# Shaping a small binder against an N-acetyltransferase

The target is an N-acetyltransferase from Streptomycetaceae. The site considered here spans helices, strands and loops, mixing charged and hydrophobic side chains.

Target sequence: MRIEIRQVEAGDWLRMKELRLRALADPVSEVAFGELYEDAVGYPDDVWRDRVHRTRTGEVAATFVAVDADGTWVGMVTGVVEPVGEETLEVPQVHLVGMYVVPEFRGAGVAEPLVGAFLDWVWERPEDVQRVRLWVHGENRRAEGFYRRLGFVPDGGTMPFRSALAHRMLLARPARSARRNGHL

Starting 63-residue binder: MKLKLIKIGYMKIKNSDKEIVGLIFQDEEKKDKYYIGYLKYDRKEKKIVDSLKPFDLNEYLFN

A model of the two together, with the target as the first chain:
Amino acid sequence: MRIEIRQVEAGDWLRMKELRLRALADPVSEVAFGELYEDAVGYPDDVWRDRVHRTRTGEVAATFVAVDADGTWVGMVTGVVEPVGEETLEVPQVHLVGMYVVPEFRGAGVAEPLVGAFLDWVWERPEDVQRVRLWVHGENRRAEGFYRRLGFVPDGGTMPFRSALAHRMLLARPARSARRNGHL
Amino acid sequence: MKLKLIKIGYMKIKNSDKEIVGLIFQDEEKKDKYYIGYLKYDRKEKKIVDSLKPFDLNEYLFN
């Protein structure tokens, strides 16, 4: 089965809304997402249009989607540019958020090329982005293992998340002669 | 809702007179709530050339 990876466009707001709501309703949301389904399901459509709008230019955010041969969205990931952070160390970075693959495609080789396209976007940016960061719930061992295989490493940072701790993981900008590759 | 600006940062755009400026706001009543806004600033013209409304930082803190 062929999977296309592309950046979300302005006309995609309804499909993005539908996949995001599906992700928030998925039982994995308890260890994956801070946003709640019961809040998001009530958002006006202009909220979803605004989310796509800020990803459309690619200047402060971008969303990548995995699309199957039938045109069904099966995975999504978002990058957010962070000139400042909540951490004590303030470096230019991109925050990886909203990573989701639908249950039918988990373990089917969708997540790796999806994050690969996101990383290409990060490292090709004209800003001097120094690293990618993410937070992973301490009980989400599957996600942690996945990010470790892609080269992310914990740095010891933690924050509260749903009665537990989320752990920060970082991926440093590769050396200038190295090509980042979405086939890890 | 009243917001207090607590942090400013920047990210240079290579080979450009423009930069991205990030702004972190804290809700004055709900002190555990934070928002992030973005500006695009032109250093040569010394003016803001684009901006986005602040939005809830928690939307973007977890994955």

All structures and effects on binding here are computed, not measured. Each design changes the best design so far and is compared with it.

## The binder's tail and first strands

The starting binder has no reliable placement on the target, so its old contacts are unknown. Can Glu59→Trp/Asn63→Val, in its tail loop, be regarded as beneficial? No, the pair is predicted to be inconsequential. Trp59 lies against the target's Glu35 and Arg51, and Val63 against its Val97, Leu134 and Tyr147, but these contacts bring no clear gain.

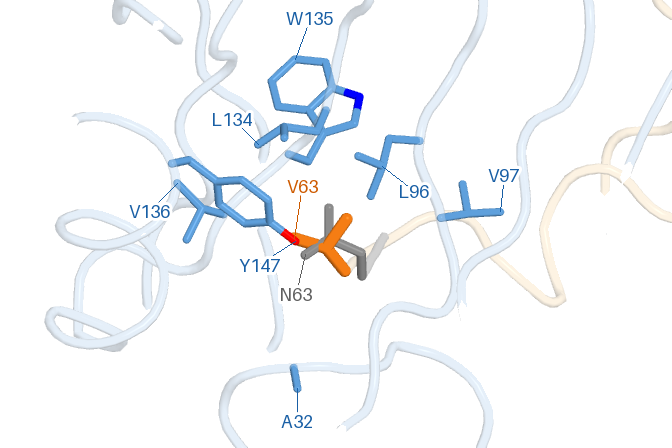
Asn63→Val near the target's Val97, Leu134 and Tyr147, with the old side chain gray, the new one orange and target residues blue. Only one of the repeated predictions is pictured each time, with dashes for its possible hydrogen bonds; the discussion ignores those that don't recur across predictions.

Weaker or stronger: the binder with the loop changes Lys14→Arg/Phe55→Lys/Phe62→Glu? Weaker, the model predicts. Trading two aromatic rings for charges may remove useful packing surface, but the binder remains unplaced.

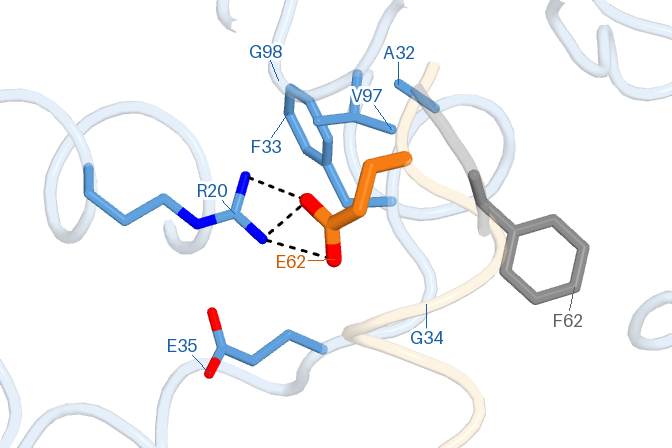
Phe62→Glu with the target's Ala32, Phe33, Gly34 and Glu35.

What does Met11→Asp, in the first strand, do to predicted affinity? It lowers it. There are no dependable contacts to explain this, though a short acid is a poor substitute for a flexible hydrophobic chain.

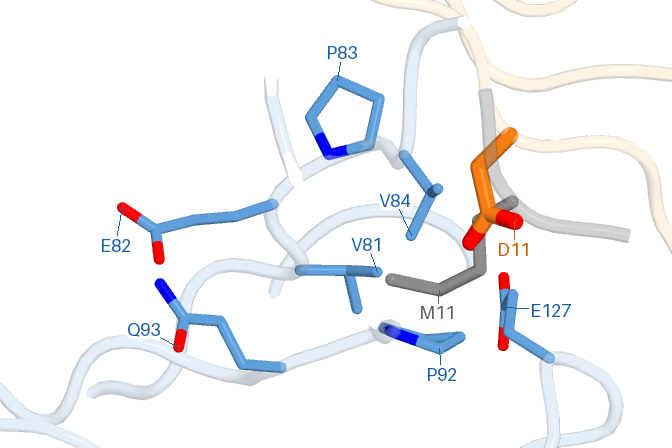
Met11→Asp with the target's Val81, Pro83, Pro92 and Glu127.

Does Ile8→Lys/Ile13→His/Ile20→Lys, across the first two strands and their connecting loop, improve binding, or is it a liability? It is a predicted liability. The position stays uncertain, and losing three hydrophobic side chains could harm either fold or interface.

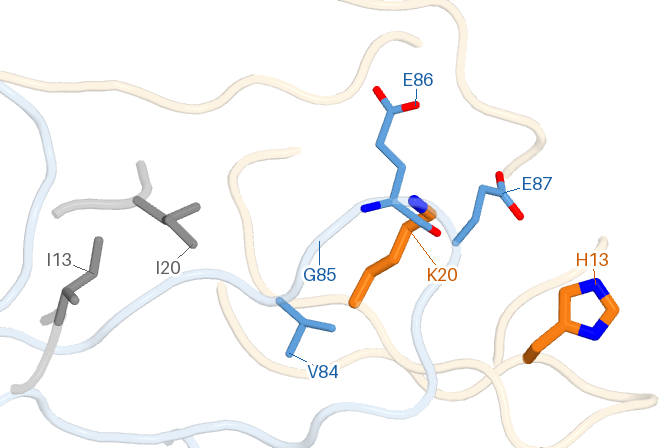
Ile20→Lys and Ile13→His, with the old binder overlaid on the new pose, near the target's Val84 to Glu87.

## The third strand and the tail

Ile36, in the binder's third strand, has no known partner. Can Ile36→Arg be regarded as beneficial? Yes, the predicted gain is large, and this becomes the best design so far. Arg36 forms a salt bridge with the target's Glu82 and a hydrogen bond to its Val84 backbone. These directional contacts probably fix the binder in place, despite the target's positive Arg133 nearby.

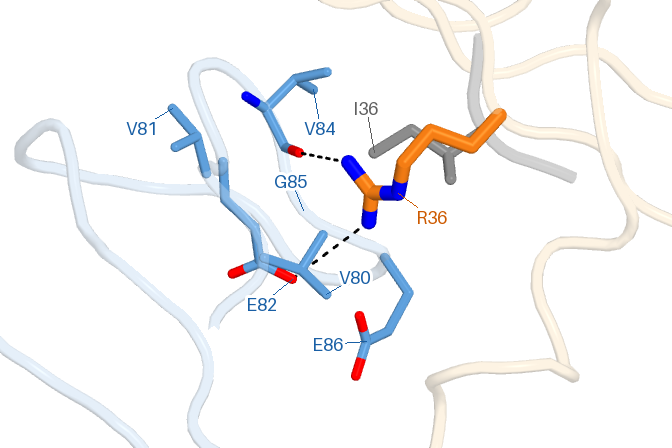
Ile36→Arg with the target's Glu82, Val84 and Gly85.

The binder's Phe62 now rests on the target's Gly34, Trp135, Met159, Phe161 and Ala166. Weaker or stronger: the binder with Phe62→Arg? Neither, by prediction. Arg62 only grazes Met159, and the binder's Tyr60 loses contact with the target's Arg54 and Val80. The contacts do not explain why this costs so little.

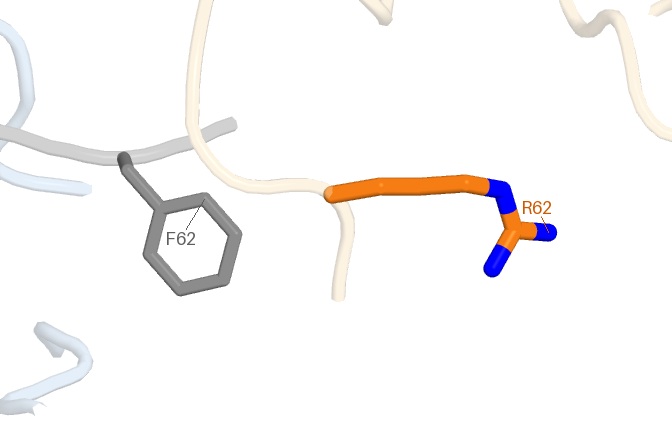
Phe62→Arg, with the old binder overlaid on the new pose and no target residue near enough to draw.

The binder's Glu59 forms salt bridges with the target's helical Arg51 and Arg54. What does Glu59→Phe do to affinity? It lowers it in the model. The ring packs against the target's Arg20 and Arg51 but cannot balance their charge, and the lost bridges are the likely cost.

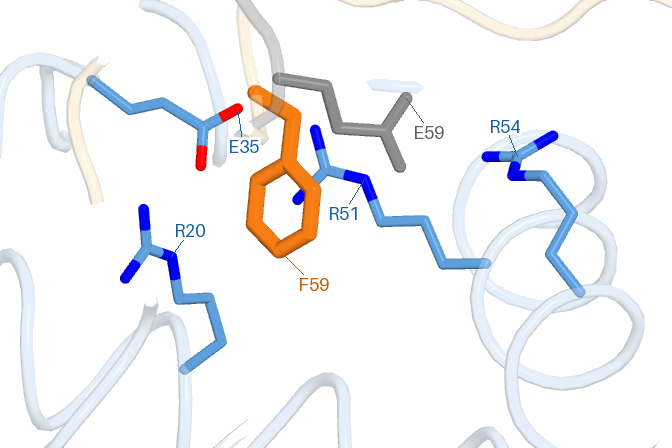
Glu59→Phe with the target's Arg20, Arg51 and Arg54.

Back at the hydrophobic patch under the binder's Phe62, does Phe62→Tyr improve binding, or is it a liability? Neither; it is predicted to be neutral. Tyr62 keeps the target's Gly34, Met159 and Phe161 and hydrogen-bonds to its Pro160 backbone, perhaps offsetting lost contact with Trp135 and Ala166.

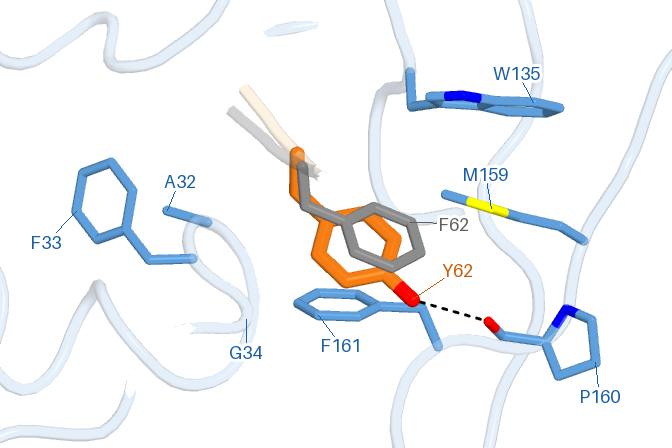
Phe62→Tyr with the target's Gly34, Met159, Pro160 and Phe161.

Can Glu59→Arg, reversing the charge that pairs with the target's Arg51 and Arg54, be regarded as beneficial? No, it is computed to be detrimental. Arg59 packs on the target's Glu35, Tyr43 and Arg51, but sets positive charge beside positive. Together with the phenylalanine result, this suggests that the docked binder needs an acid here.

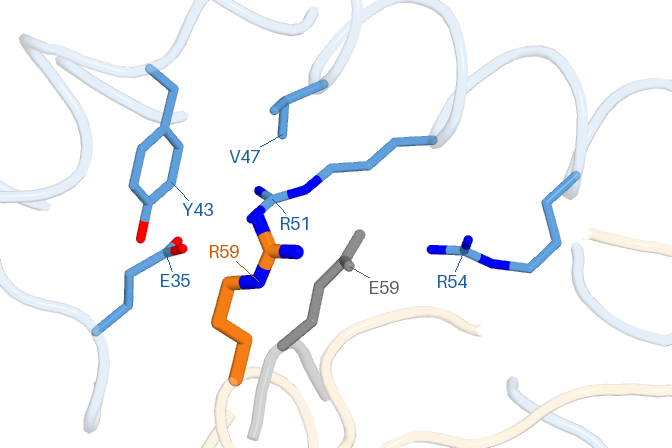
Glu59→Arg with the target's Glu35, Tyr43, Arg51 and Arg54.

Weaker or stronger: the binder with Phe62→Trp, a larger ring at the same hydrophobic patch? Weaker, as modelled. Trp62 keeps every old partner and adds the target's Phe33, while the binder's Lys7 loses a hydrogen bond to the target's Glu86 backbone. The rigid bulk may shift the binder, so more contact need not mean a better fit.

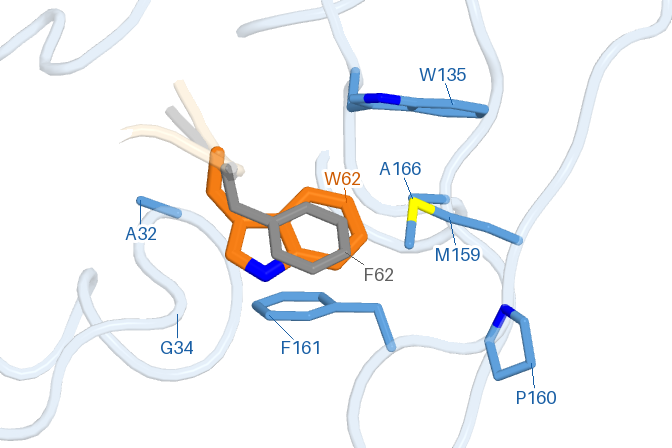
Phe62→Trp with the target's Trp135, Met159, Phe161 and Ala166.

## Around the target's Pro83 and Pro126

The binder's Ile13 touches the target's Pro126 and Glu127, and its second-strand Ile24 touches Val84. Its Tyr60 packs on the target's Val80 and Val97 and hydrogen-bonds with Arg54 and His95. What does Ile13→Val/Ile24→Met/Tyr60→Leu do to predicted affinity? It lowers it sharply. Val13 keeps only Pro126, Met24 finds no lasting partner, and Leu60 merely brushes His95. Contact thins at all three positions, so none can be singled out.

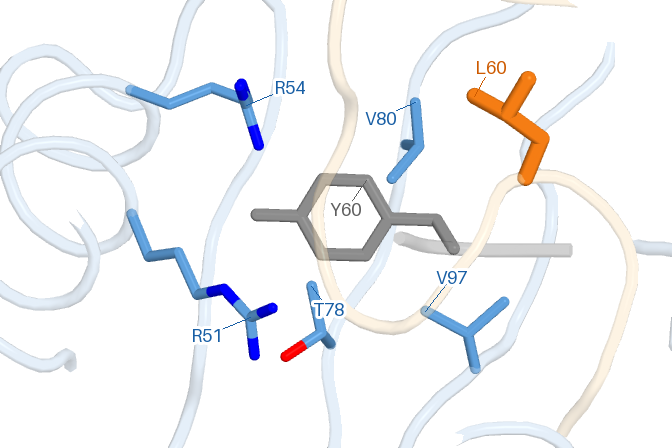
Tyr60→Leu with the target's Arg54, Val80 and Val97.

The binder's Ile20 packs against the target's Glu127, and its Phe55 against Arg54. Does Ile20→Leu/Phe55→Tyr improve binding, or is it a liability? It improves predicted binding, and both changes are kept. Leu20 additionally reaches the target's Val60 and Pro83, while Tyr55 stays on Arg54. The binder's Asn63 also gains hydrogen bonds to the target's Arg20 and Ala32. Leucine's shape may suit this nonpolar surface better, though neither change is tested alone.

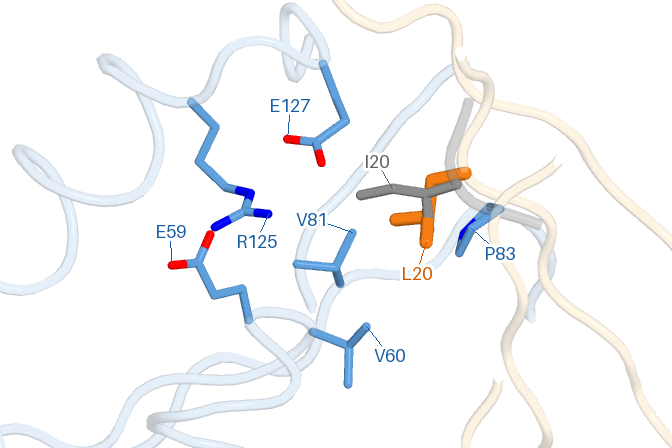
Ile20→Leu with the target's Val60, Pro83 and Glu127.

The binder's Lys14 packs on the target's Pro126 and shares a backbone hydrogen bond with it. Its fourth-strand Leu52 touches the target's Gly58 and Val60, and its Asn58 has no stable partner. Can Lys14→Arg/Leu52→Ile/Asn58→Lys be regarded as beneficial? Yes, the model favors it, and all three carry forward.

Arg14 keeps the Pro126 contacts and adds a salt bridge to the target's Asp128, though close to its Arg173. Ile52 packs on the target's Arg54 and Val60, and Lys58 stays free. The bridge plausibly helps, but Arg14 also appears in an earlier, weaker design, so the credit belongs to the set.

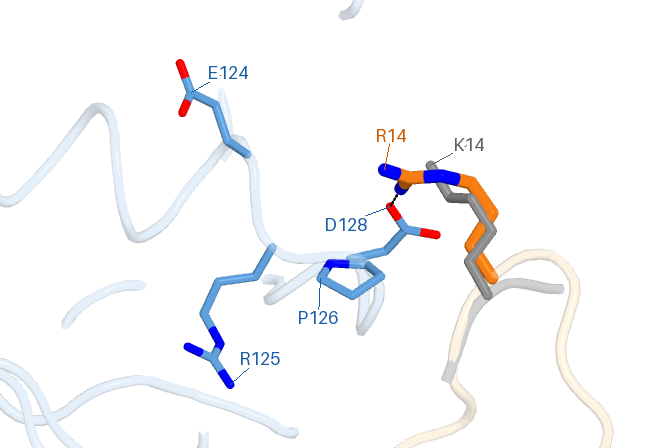
Lys14→Arg with the target's Arg125, Pro126 and Asp128.

## The binder's loops and flanking strands

The binder's Lys12 skims the target's Pro126 and Glu127, Tyr55 rests on Arg54, and Phe62 now fills a broad patch including Phe33, Trp135 and Phe161. Weaker or stronger: the binder with Lys12→Asn/Tyr55→Glu/Phe62→Trp? Much weaker in the prediction, with no reliable placement left. Trp62 is already unfavorable alone, and removing the ring at 55 may compound the loss.

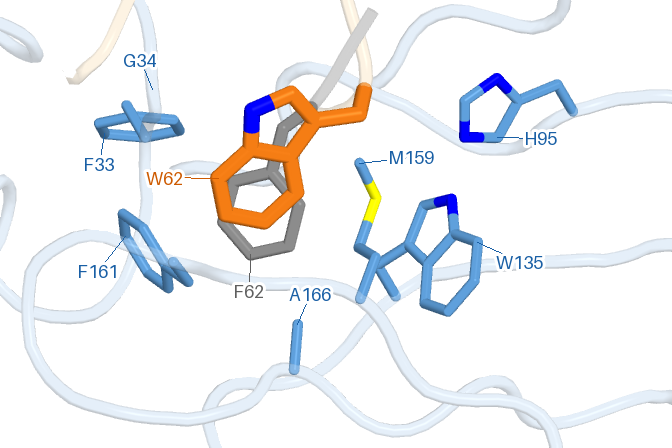
Phe62→Trp with the target's Phe33, Trp135, Met159 and Phe161.

In the binder's first strand, Lys7 packs on the target's Val84 and hydrogen-bonds to the backbone of Glu86 and Glu87. What does Lys7→Arg do to affinity? It is expected to lower it. Arg7 keeps those contacts, but the binder's Phe62 loses its backbone bond to the target's Gly34 and its packing on Ala32 and His137. The broader charged group may nudge the whole binder.

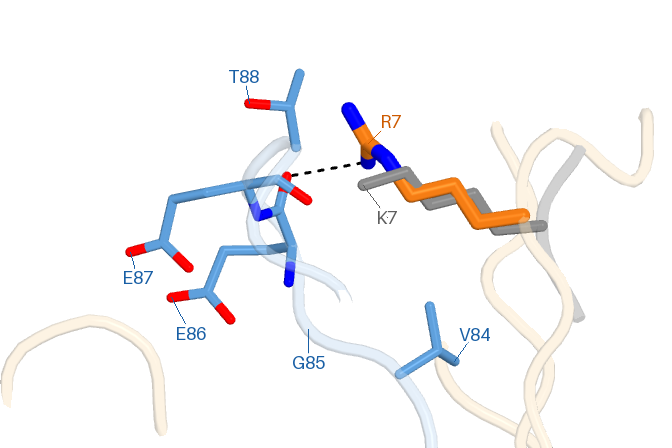
Lys7→Arg with the target's Val84, Glu86 and Glu87.

The binder's loop residue Lys31 and third-strand Tyr34 make no persistent target contact. Does Lys31→Pro/Tyr34→Phe improve binding, or is it a liability? Neither; the model finds it neutral, and it is not kept. The replacements also stay clear of the target, which probably explains the result.

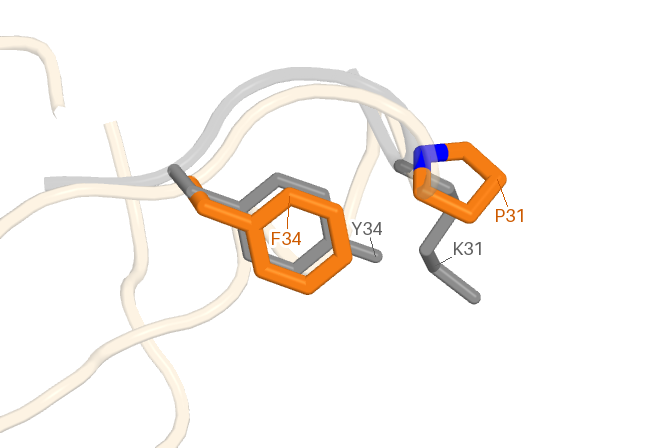
Lys31→Pro and Tyr34→Phe, with no target residue near enough to draw.

The binder's Leu20 packs on the target's Pro83, Glu59 pairs with Arg51 and Arg54, and Leu61 touches Glu86. Can Leu20→Val/Glu59→Lys/Leu61→Tyr be regarded as beneficial? No, it is predicted to be severely detrimental, and the placement becomes uncertain. Charge reversal at 59 is a likely contributor, given the arginine result, but the other changes may matter too.

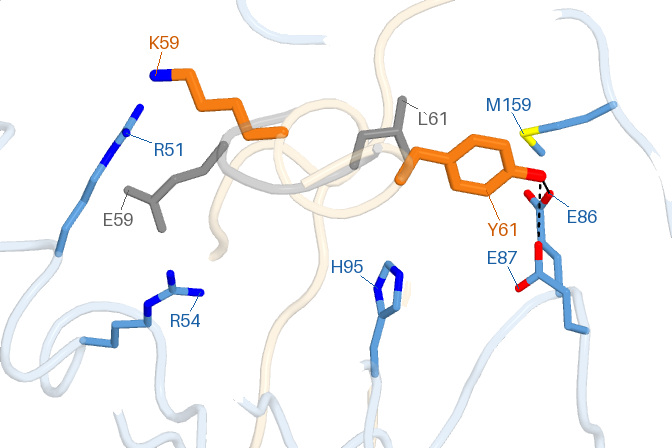
Leu61→Tyr and Glu59→Lys with the target's Arg51, Arg54 and Glu86.

## The whole interface

The best design overall carries Lys14→Arg/Ile20→Leu/Ile36→Arg/Leu52→Ile/Phe55→Tyr/Asn58→Lys. It is predicted to bind far better than the start, with a confidently modelled interface.

Final sequence: MKLKLIKIGYMKIRNSDKELVGLIFQDEEKKDKYYRGYLKYDRKEKKIVDSIKPYDLKEYLFN

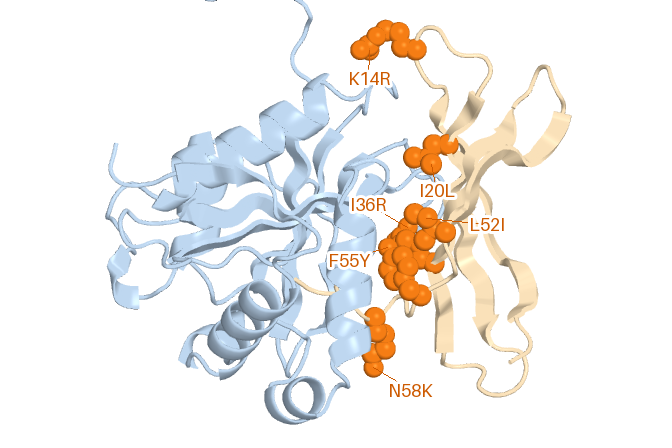
The final complex, with the target pale blue, the binder pale orange and side chains that differ from the start as orange spheres.

Above all, the predictions favor matched charges: binder Arg36 against the target's Glu82, and an acid at binder position 59 against its Arg51 and Arg54. They also prefer lysine to arginine at binder position 7, beside the target's Glu86 backbone. Binder position 62 accepts phenylalanine or tyrosine on the hydrophobic patch, and even tolerates arginine.

With less certainty, they favor binder Arg14 near the target's Asp128, hydrophobic side chains at binder positions 11, 13, 20, 24 and 52, and aromatic rings at 55 and 60. They argue against a positive or aromatic replacement for the docked binder's Glu59, an acid at 11, and tryptophan at 62.